A tryptophan, with its broad double ring, sits on a helix at the site of interest in our target, a DUF721 domain-containing protein from Fibrobacterota. Here we compare a series of nanobody variants against that target. Every structure and binding effect described is a computed prediction, and nothing has been measured.

Target sequence: MKKSNPPERIGAIVESILSQRGYLKPCMELGVVRAWPELVGKTLADITECTRVDEGTLYVRVESAPWRQEISFMKNRLLSKIKTETGCNTIEDIVFY

Starting nanobody: EVQLVESGGGLVQPGGSLRLSCAASGRTDDIDVMAWYRQAPGKGRELVAGIILNTITNYADSVKGRFTISRDNAKNTLYLQMNSLRPEDTAVYYCAAGDLFKFRSKDFPESEMDYWGQGTLVTVSS

The two are predicted to dock like this:
């Protein structure tokens, strides 16, 4: 019996299995960490480091105190941009340190 | 959809002061990078001063110590305080704005600015 599946149907099945087993959340959040330079653009990427996600909080190290203070005012825009551009909905806060 | 309107230009004697304003209106929620440029007669347009958010600044060497760029806390109005003005500061001054997420250089290249005002003339003459 020949077995041939379209890639998009296999992808949907894999996503369903990952979600049921609790893997989709960590995979999506890792995707945000990896996409950070593209999300924030070169100027911000050069002075920040997105280090991890822990319990719905994204941790971002910022090179200097003036940048850290100013970037903190962008928190809501960054949270919104993460949701719209990566699809990750589990990150609820950002800590700049 | 962002409009920038400069004001405060005029005629001033050497050594005098002027304060330029740039009011931003429209869809300003993505405006994080703002700058002043100037163009003297017969010359190319050059950066005077740029500001990212409210604190990160860059000034042309020719204006350091004399000019101060600043921004309203509401982020809708940009200012340029010009002190100790010289005849070589005579130019049309332009306000420009852009989106920090697309911004690649803290040198404020004009090619990275999305929005421009029509300019305000500053003349420094006896």
């Amino acid at each position: 019996m020949k077995k041939s599946n379209p890639p998009e149907r296999i992808g949907a099945i894999v996503e369903s299995i990952l979600s049921q087993r609790g893997y989709l959340k960590p995979c999506m959040e890792l995707g945000v960490v990896r996409a950070w330079p593209e999300l924030v653009g070169k100027t911000l990427a050069d002075i920040t480091e997105c280090t991890r996600v822990d319990e719905g909080t994204l941790y971002v190290r910022v090179e200097s105190a003036p940048w850290r203070q100013e970037i903190s005012f962008m928190k809501n825009r960054l949270l919104s941009k993460i949701k719209t551009e990566t699809g990750c909905n589990t990150i609820e806060d950002i800590v700049f340190y | 959809e962002v409009q920038l309107v400069e004001s405060g230009g005029g005629l001033v004697q050497p050594g005098g002061s002027l304060r330029l304003s740039c009011a931003a209106s429209g869809r300003t929620d993505d405006i994080d990078v703002m700058a002043w440029y100037r163009q003297a007669p017969g010359k190319g347009r050059e950066l005077v001063a740029g500001i990212i958010l409210n604190t990160i600044t860059n000034y042309a060497d020719s204006v350091k110590g004399r000019f101060t760029i600043s921004r309203d806390n509401a982020k809708n109005t940009l200012y340029l305080q010009m002190n100790s003005l010289r005849p070589e500061d005579t130019a049309v001054y332009y306000c420009a704005a852009g989106d920090l997420f697309k911004f690649r250089s803290k040198d404020f290249p004009e090619s990275e600015m999305d929005y421009w005002g029509q300019g305000t003339l500053v003349t420094v003459s006896s």

Residues are numbered sequentially along each chain, without an antibody numbering scheme. Each round makes its replacements in the best design so far, beginning with this nanobody, which cannot be placed on the target with confidence.

## Round 1: N54G

The N54G variant is predicted to bind about as well as the starting design. Glycine removes a side chain from CDR2, the second binding loop, and only grazes the target's E70. The starting design stays.

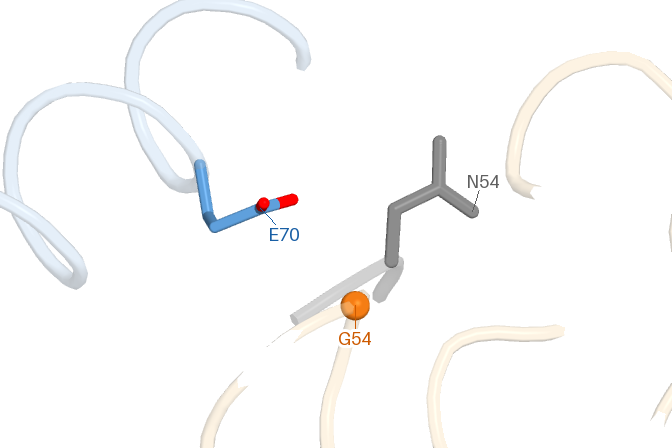
N54G near the target's E70, with the old side chain in gray, the new residue in orange and the target in blue. Only one of the repeated predictions is pictured each time, with dashes for its possible hydrogen bonds; the description keeps to bonds found in a majority of the models.

## Round 2: D30Q

Next comes D30Q in CDR1, and the modelled binding is about as tight as before. Trading a negative charge for a neutral amide leaves the nanobody's placement uncertain, and the replacement is not kept.

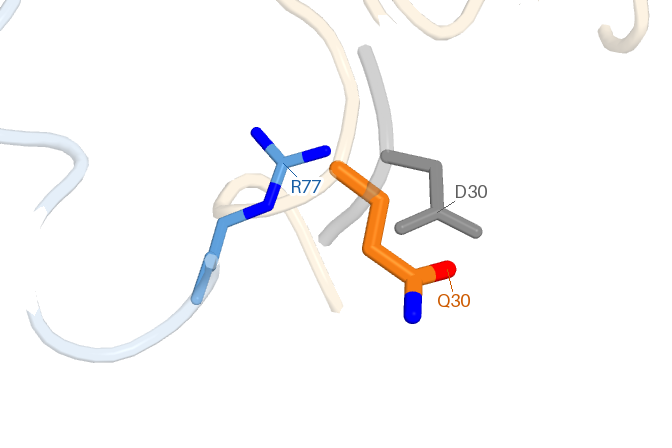
D30Q, shown with the target's R77.

## Round 3: I52L and F101D

Together, I52L in CDR2 and F101D in CDR3 make for a worse predicted binder. One reshapes a hydrophobic side chain, while the other turns an aromatic ring into a small acid. There are no reliable contacts to compare, and this round cannot separate their effects.

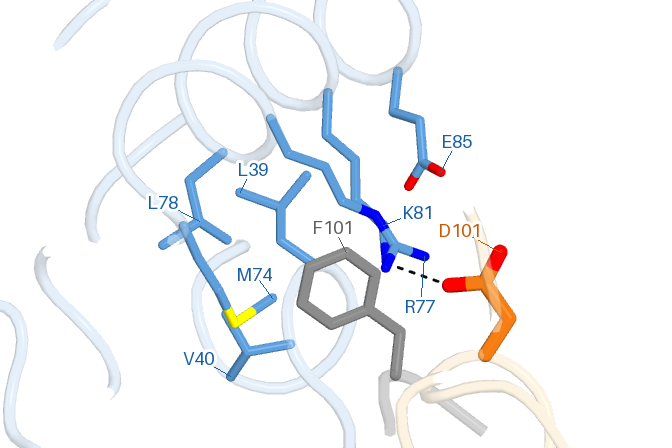
F101D, with target residues including V40, M74, L78 and K81.

## Round 4: D30M

For D30M, the predicted trend in binding is flat. Methionine is flexible and nonpolar, but like glutamine it yields no dependable binding arrangement, so the nanobody keeps D30.

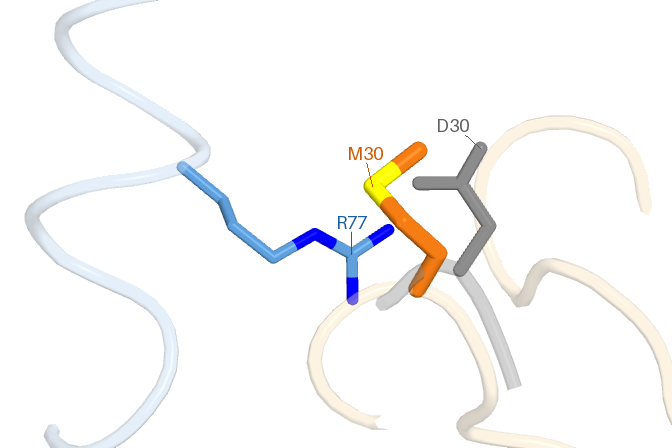
D30M, shown with the target's R77.

## Round 5: F101E

Basically, F101E pushes predicted binding downward. Neither version docks convincingly, so contacts cannot explain the drop. Still, this single replacement suggests that the position suits a hydrophobic ring better than a negative charge.

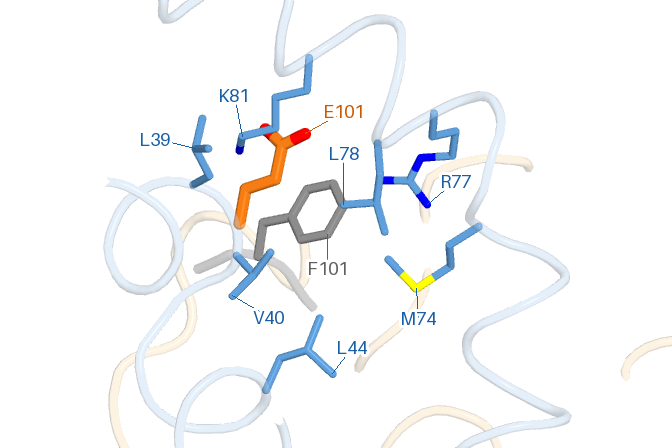
F101E, with target residues including V40, L44, M74 and L78.

## Round 6: D30W and I52Q

The variant with D30W and I52Q brings no real gain or loss in predicted binding. CDR1 acquires a large aromatic group and CDR2 a polar one, yet the interface remains unsettled. Neither is carried forward.

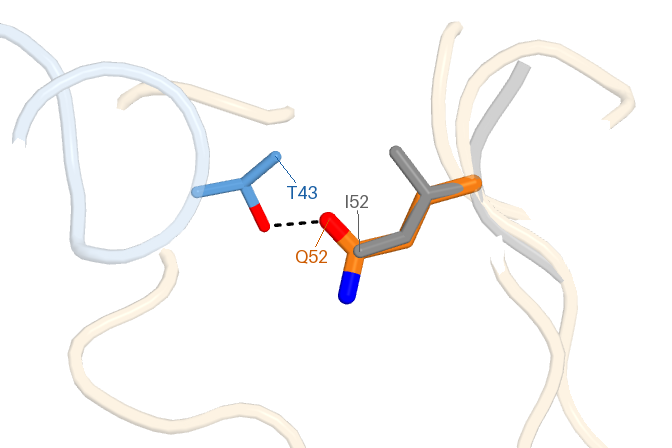
I52Q and the target's T43, with the old binder laid onto the new pose.

## Round 7: F101D

The F101D variant is a weaker predicted binder than the starting design, again without trustworthy contacts. Aspartate alone is therefore enough to cause a drop like that of round 3, and both acids fare worse here than phenylalanine.

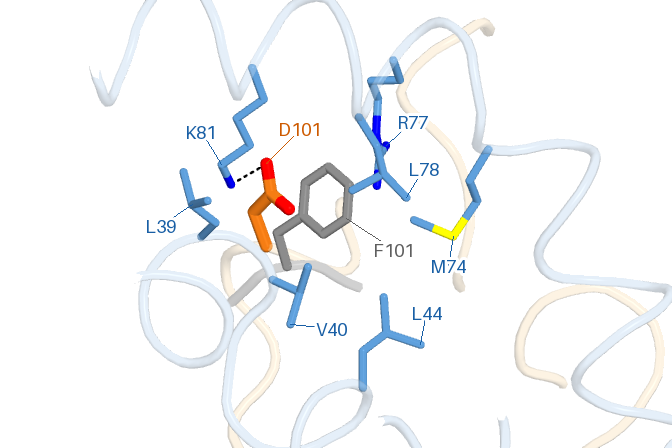
F101D, with target residues including V40, L44, M74 and R77.

## Round 8: F103L

Now F103L is evaluated, and the resulting nanobody is predicted to bind far more tightly. The phenylalanine version has no clear placement, whereas this one settles onto the target, with a backbone hydrogen bond from its L103 to the target's T43.

A backbone bond does not require leucine, so the benefit may be indirect: the smaller side chain plausibly lets CDR3 sit against the helix. This becomes the best design so far.

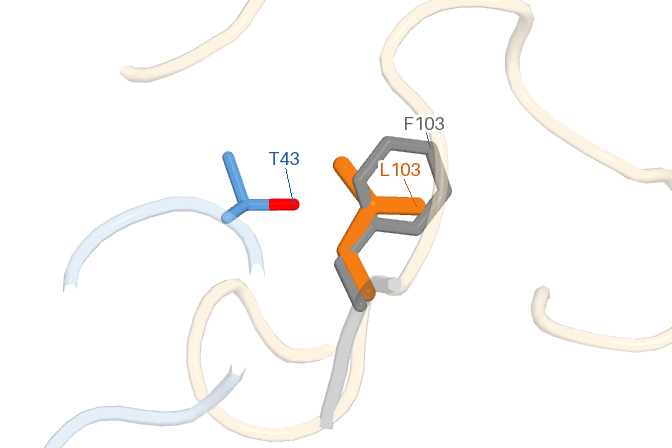
F103L beside the target's T43.

## Round 9: I31L and I56T

Against this target, I31L with I56T makes for a worse predicted binder. In CDR1, I31 only brushes the target's R77, and L31 has no lasting contact. In CDR2, I56 rests against the target's P66, W67 and E70, while the smaller, more polar threonine just skims W67.

The nanobody's N54 and T55 also lose their hydrogen bonds to E70, and its L53 leaves the target's M74. I56 may brace the whole loop, although the paired replacements leave that unproven.

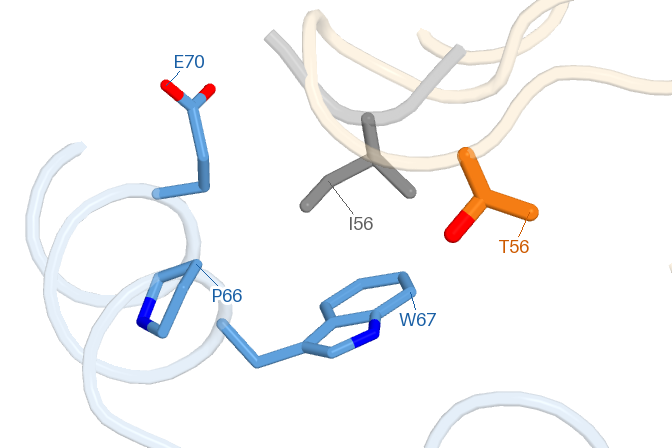
I56T, with the target's P66, W67 and E70.

## Round 10: D32E and L100V

For D32E with L100V, the direction of predicted binding is steeply downward. Glutamate preserves the salt bridge that D32 makes from CDR1 to the target's R77. In CDR3, L100 lies against the target's T43, L44 and M74, and the shorter valine gives up T43.

The nanobody's N54, T55 and I56 also lose contacts with the target's E70. Both replacements conserve chemistry, so side-chain length or shape probably matters at one or both positions.

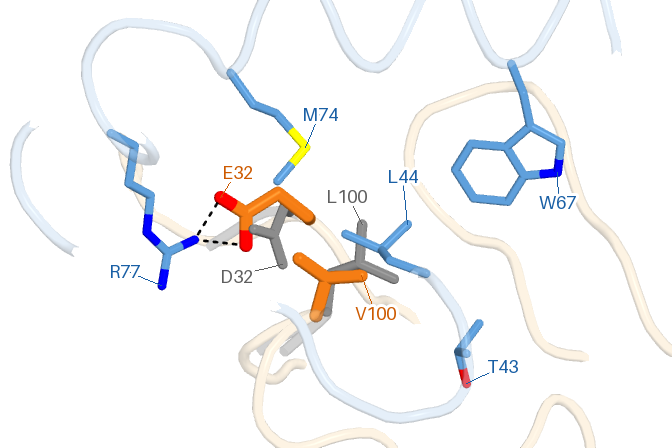
L100V and D32E, with the target's T43, L44, W67, M74 and R77.

## Round 11: D32T and L53Y

Put simply, D32T and L53Y push predicted binding far down. Neutral threonine touches the target's M74 but cannot replace the salt bridge to R77. Leucine at position 53 meets the target's E70 and M74, whereas the bulkier tyrosine meets E70 and F73.

The nanobody's S105 gains a backbone hydrogen bond to the target's T43, while its N54 loses a hydrogen bond to E70. The missing charge pair is a plausible cost, but tyrosine may contribute too.

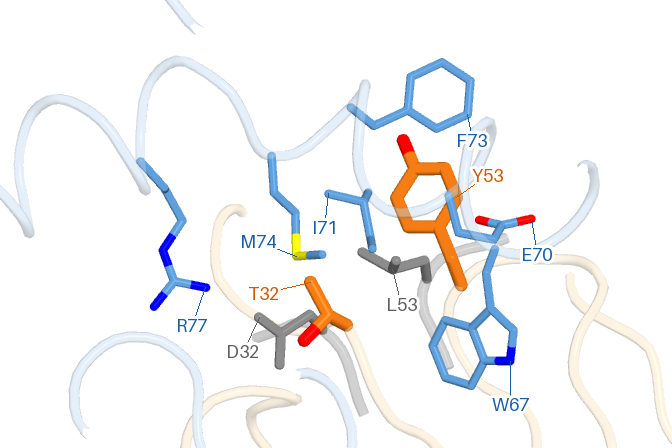
L53Y and D32T, with target residues including E70, F73, M74 and R77.

## Round 12: F101D

F101D, now on top of F103L, is one to drop, with far worse predicted binding. Before the replacement, F101 nestles among the target's V40, L44, M74, L78 and K81. Afterward, the nanobody has no reliable placement.

That patch is largely hydrophobic. Aspartate would fill less of it and is costly to pull out of water, which could also explain the earlier results with both acids.

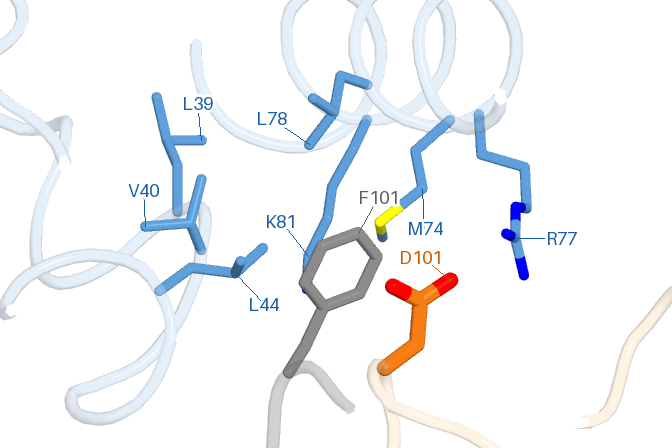
F101D, with target residues including V40, L44, M74, L78 and K81.

## Round 13: E112D

The E112D variant is a stronger predicted binder than the best design so far. Neither acid at this CDR3 position keeps in touch with the target. Elsewhere in the loop, however, L103 now leans on the target's T43, and S105 gains a backbone hydrogen bond to it.

The shorter side chain may adjust the loop's shape, though the contacts do not show how. E112D is carried forward with F103L.

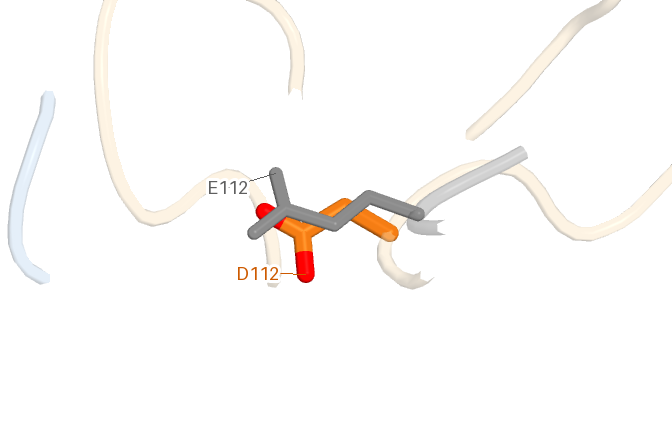
E112D, with no target residue close enough to be drawn.

## Round 14: L53Y and F101D

The pair under evaluation is L53Y and F101D, and the modelled binding is far looser. L53 starts out against the target's E70 and M74, and F101 in its hydrophobic patch, but the variant cannot be docked with confidence. Given round 12, F101D could account for this alone, so we learn little about tyrosine.

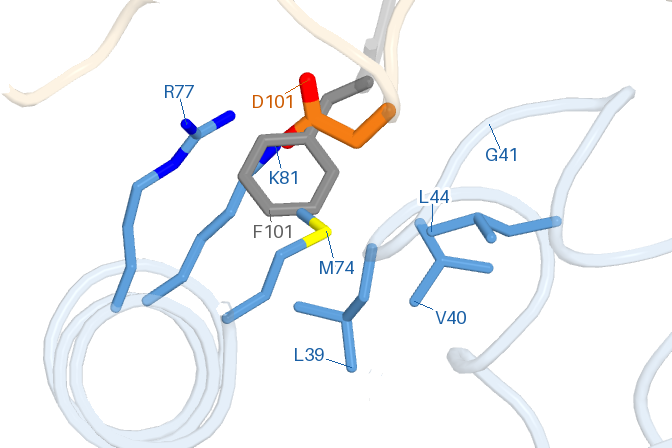
F101D, with target residues including V40, L44, M74 and K81.

## Round 15: L53G

L53G makes for an essentially unchanged binder in the predictions. Leucine's packing against the target's E70 and M74 shrinks to a glancing contact with E70. The nanobody's N54 loses a hydrogen bond to E70, and its T55 stops packing there.

Meanwhile, K106 in CDR3 settles against the target's W67, perhaps offsetting those losses. The best design so far keeps L53.

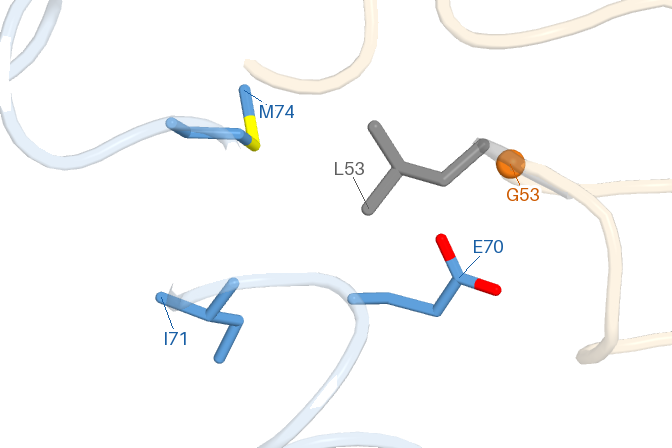
L53G, with the target's E70, I71 and M74.

## Round 16: T55K and K106I

For T55K with K106I, predicted binding heads upward. T55 packs against and hydrogen-bonds to the target's E70; lysine keeps the packing and makes a backbone hydrogen bond. Its positive charge may suit that acidic neighbor, although no salt bridge appears. K106 lightly touches the target's T43 and W67, and isoleucine brushes only T43.

Elsewhere, the nanobody's D30 gains a backbone hydrogen bond to the target's R77 and its L100 reaches W67, while its N54 loses a hydrogen bond to E70. Both replacements are kept, and neither can take sole credit.

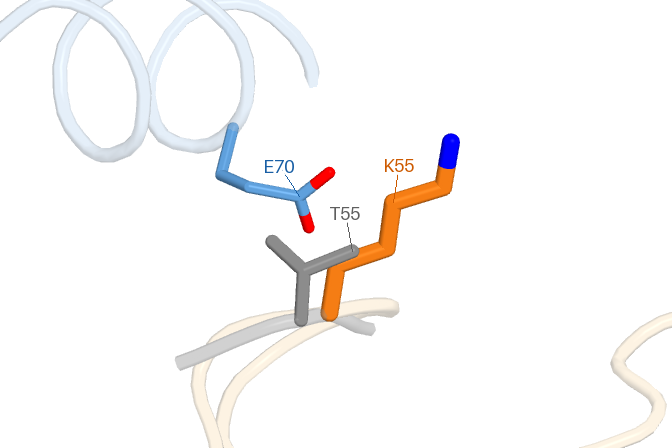
T55K beside the target's E70.

## Round 17: L53G

In this updated design, L53G pushes predicted binding downward. Glycine again gives up the target's M74 and scarcely reaches E70, although the nanobody's K55 gains contact with the target's Q69.

The same replacement is tolerated in round 15. One possible reason for the difference is that the nanobody no longer has K106 to compensate at the target's W67. L53 stays.

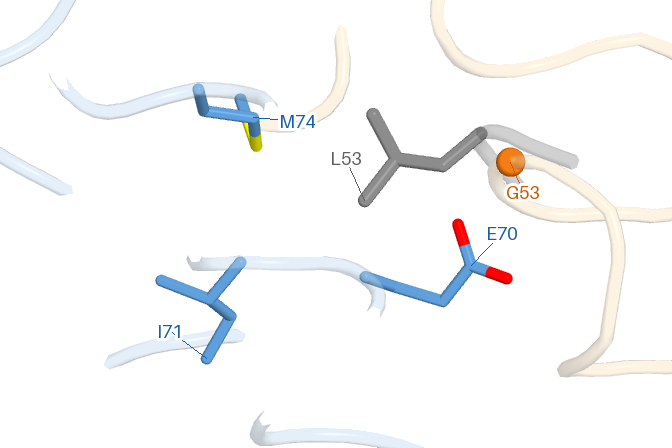
L53G, shown with the target's E70, I71 and M74.

## What this target wants

The best design overall comes from round 16. It carries T55K, F103L, K106I and E112D, and is predicted to bind far better than the start.

Final nanobody: EVQLVESGGGLVQPGGSLRLSCAASGRTDDIDVMAWYRQAPGKGRELVAGIILNKITNYADSVKGRFTISRDNAKNTLYLQMNSLRPEDTAVYYCAAGDLFKLRSIDFPESDMDYWGQGTLVTVSS

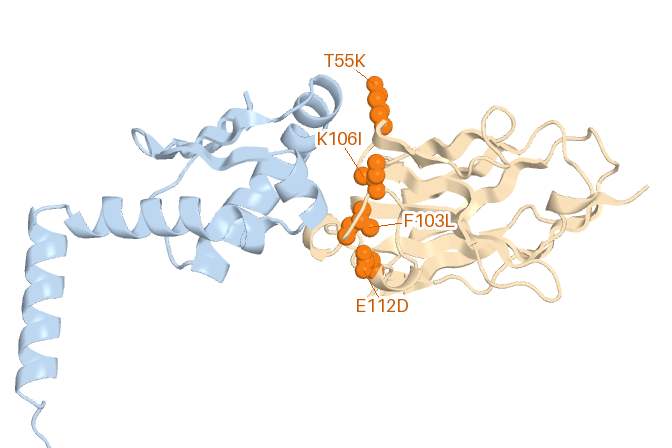
The final complex, with the target in pale blue, the nanobody in pale orange and the side chains that differ from the start as orange spheres.

The predictions favor a hydrophobic center supplied by CDR3. Phenylalanine at 101 covers the target's patch around V40, L44, M74 and L78, while leucine at 100 spans T43, L44, W67 and M74. The nanobody's L103 and S105 add backbone hydrogen bonds to T43. In this loop, leucine is strongly preferred to phenylalanine at 103, and aspartate beats glutamate at 112 without any steady contact of its own.

Around that center, the modelled interface meets the target's R77 with acids, through salt bridges from the nanobody's D30, D32 and D99. In CDR2, the hydrophobic I52 and I56 lie against the target's W67, and L53 against its M74. The same loop's N54 and K55 hold the target's E70 through backbone hydrogen bonds.

The clearest thing to avoid is an acid at binder position 101. The predictions also favor keeping leucine at 53, where the cost of glycine depends on the rest of the design. On the less direct evidence of paired replacements, they favor leaving the nanobody's D32, I56 and L100 as they are.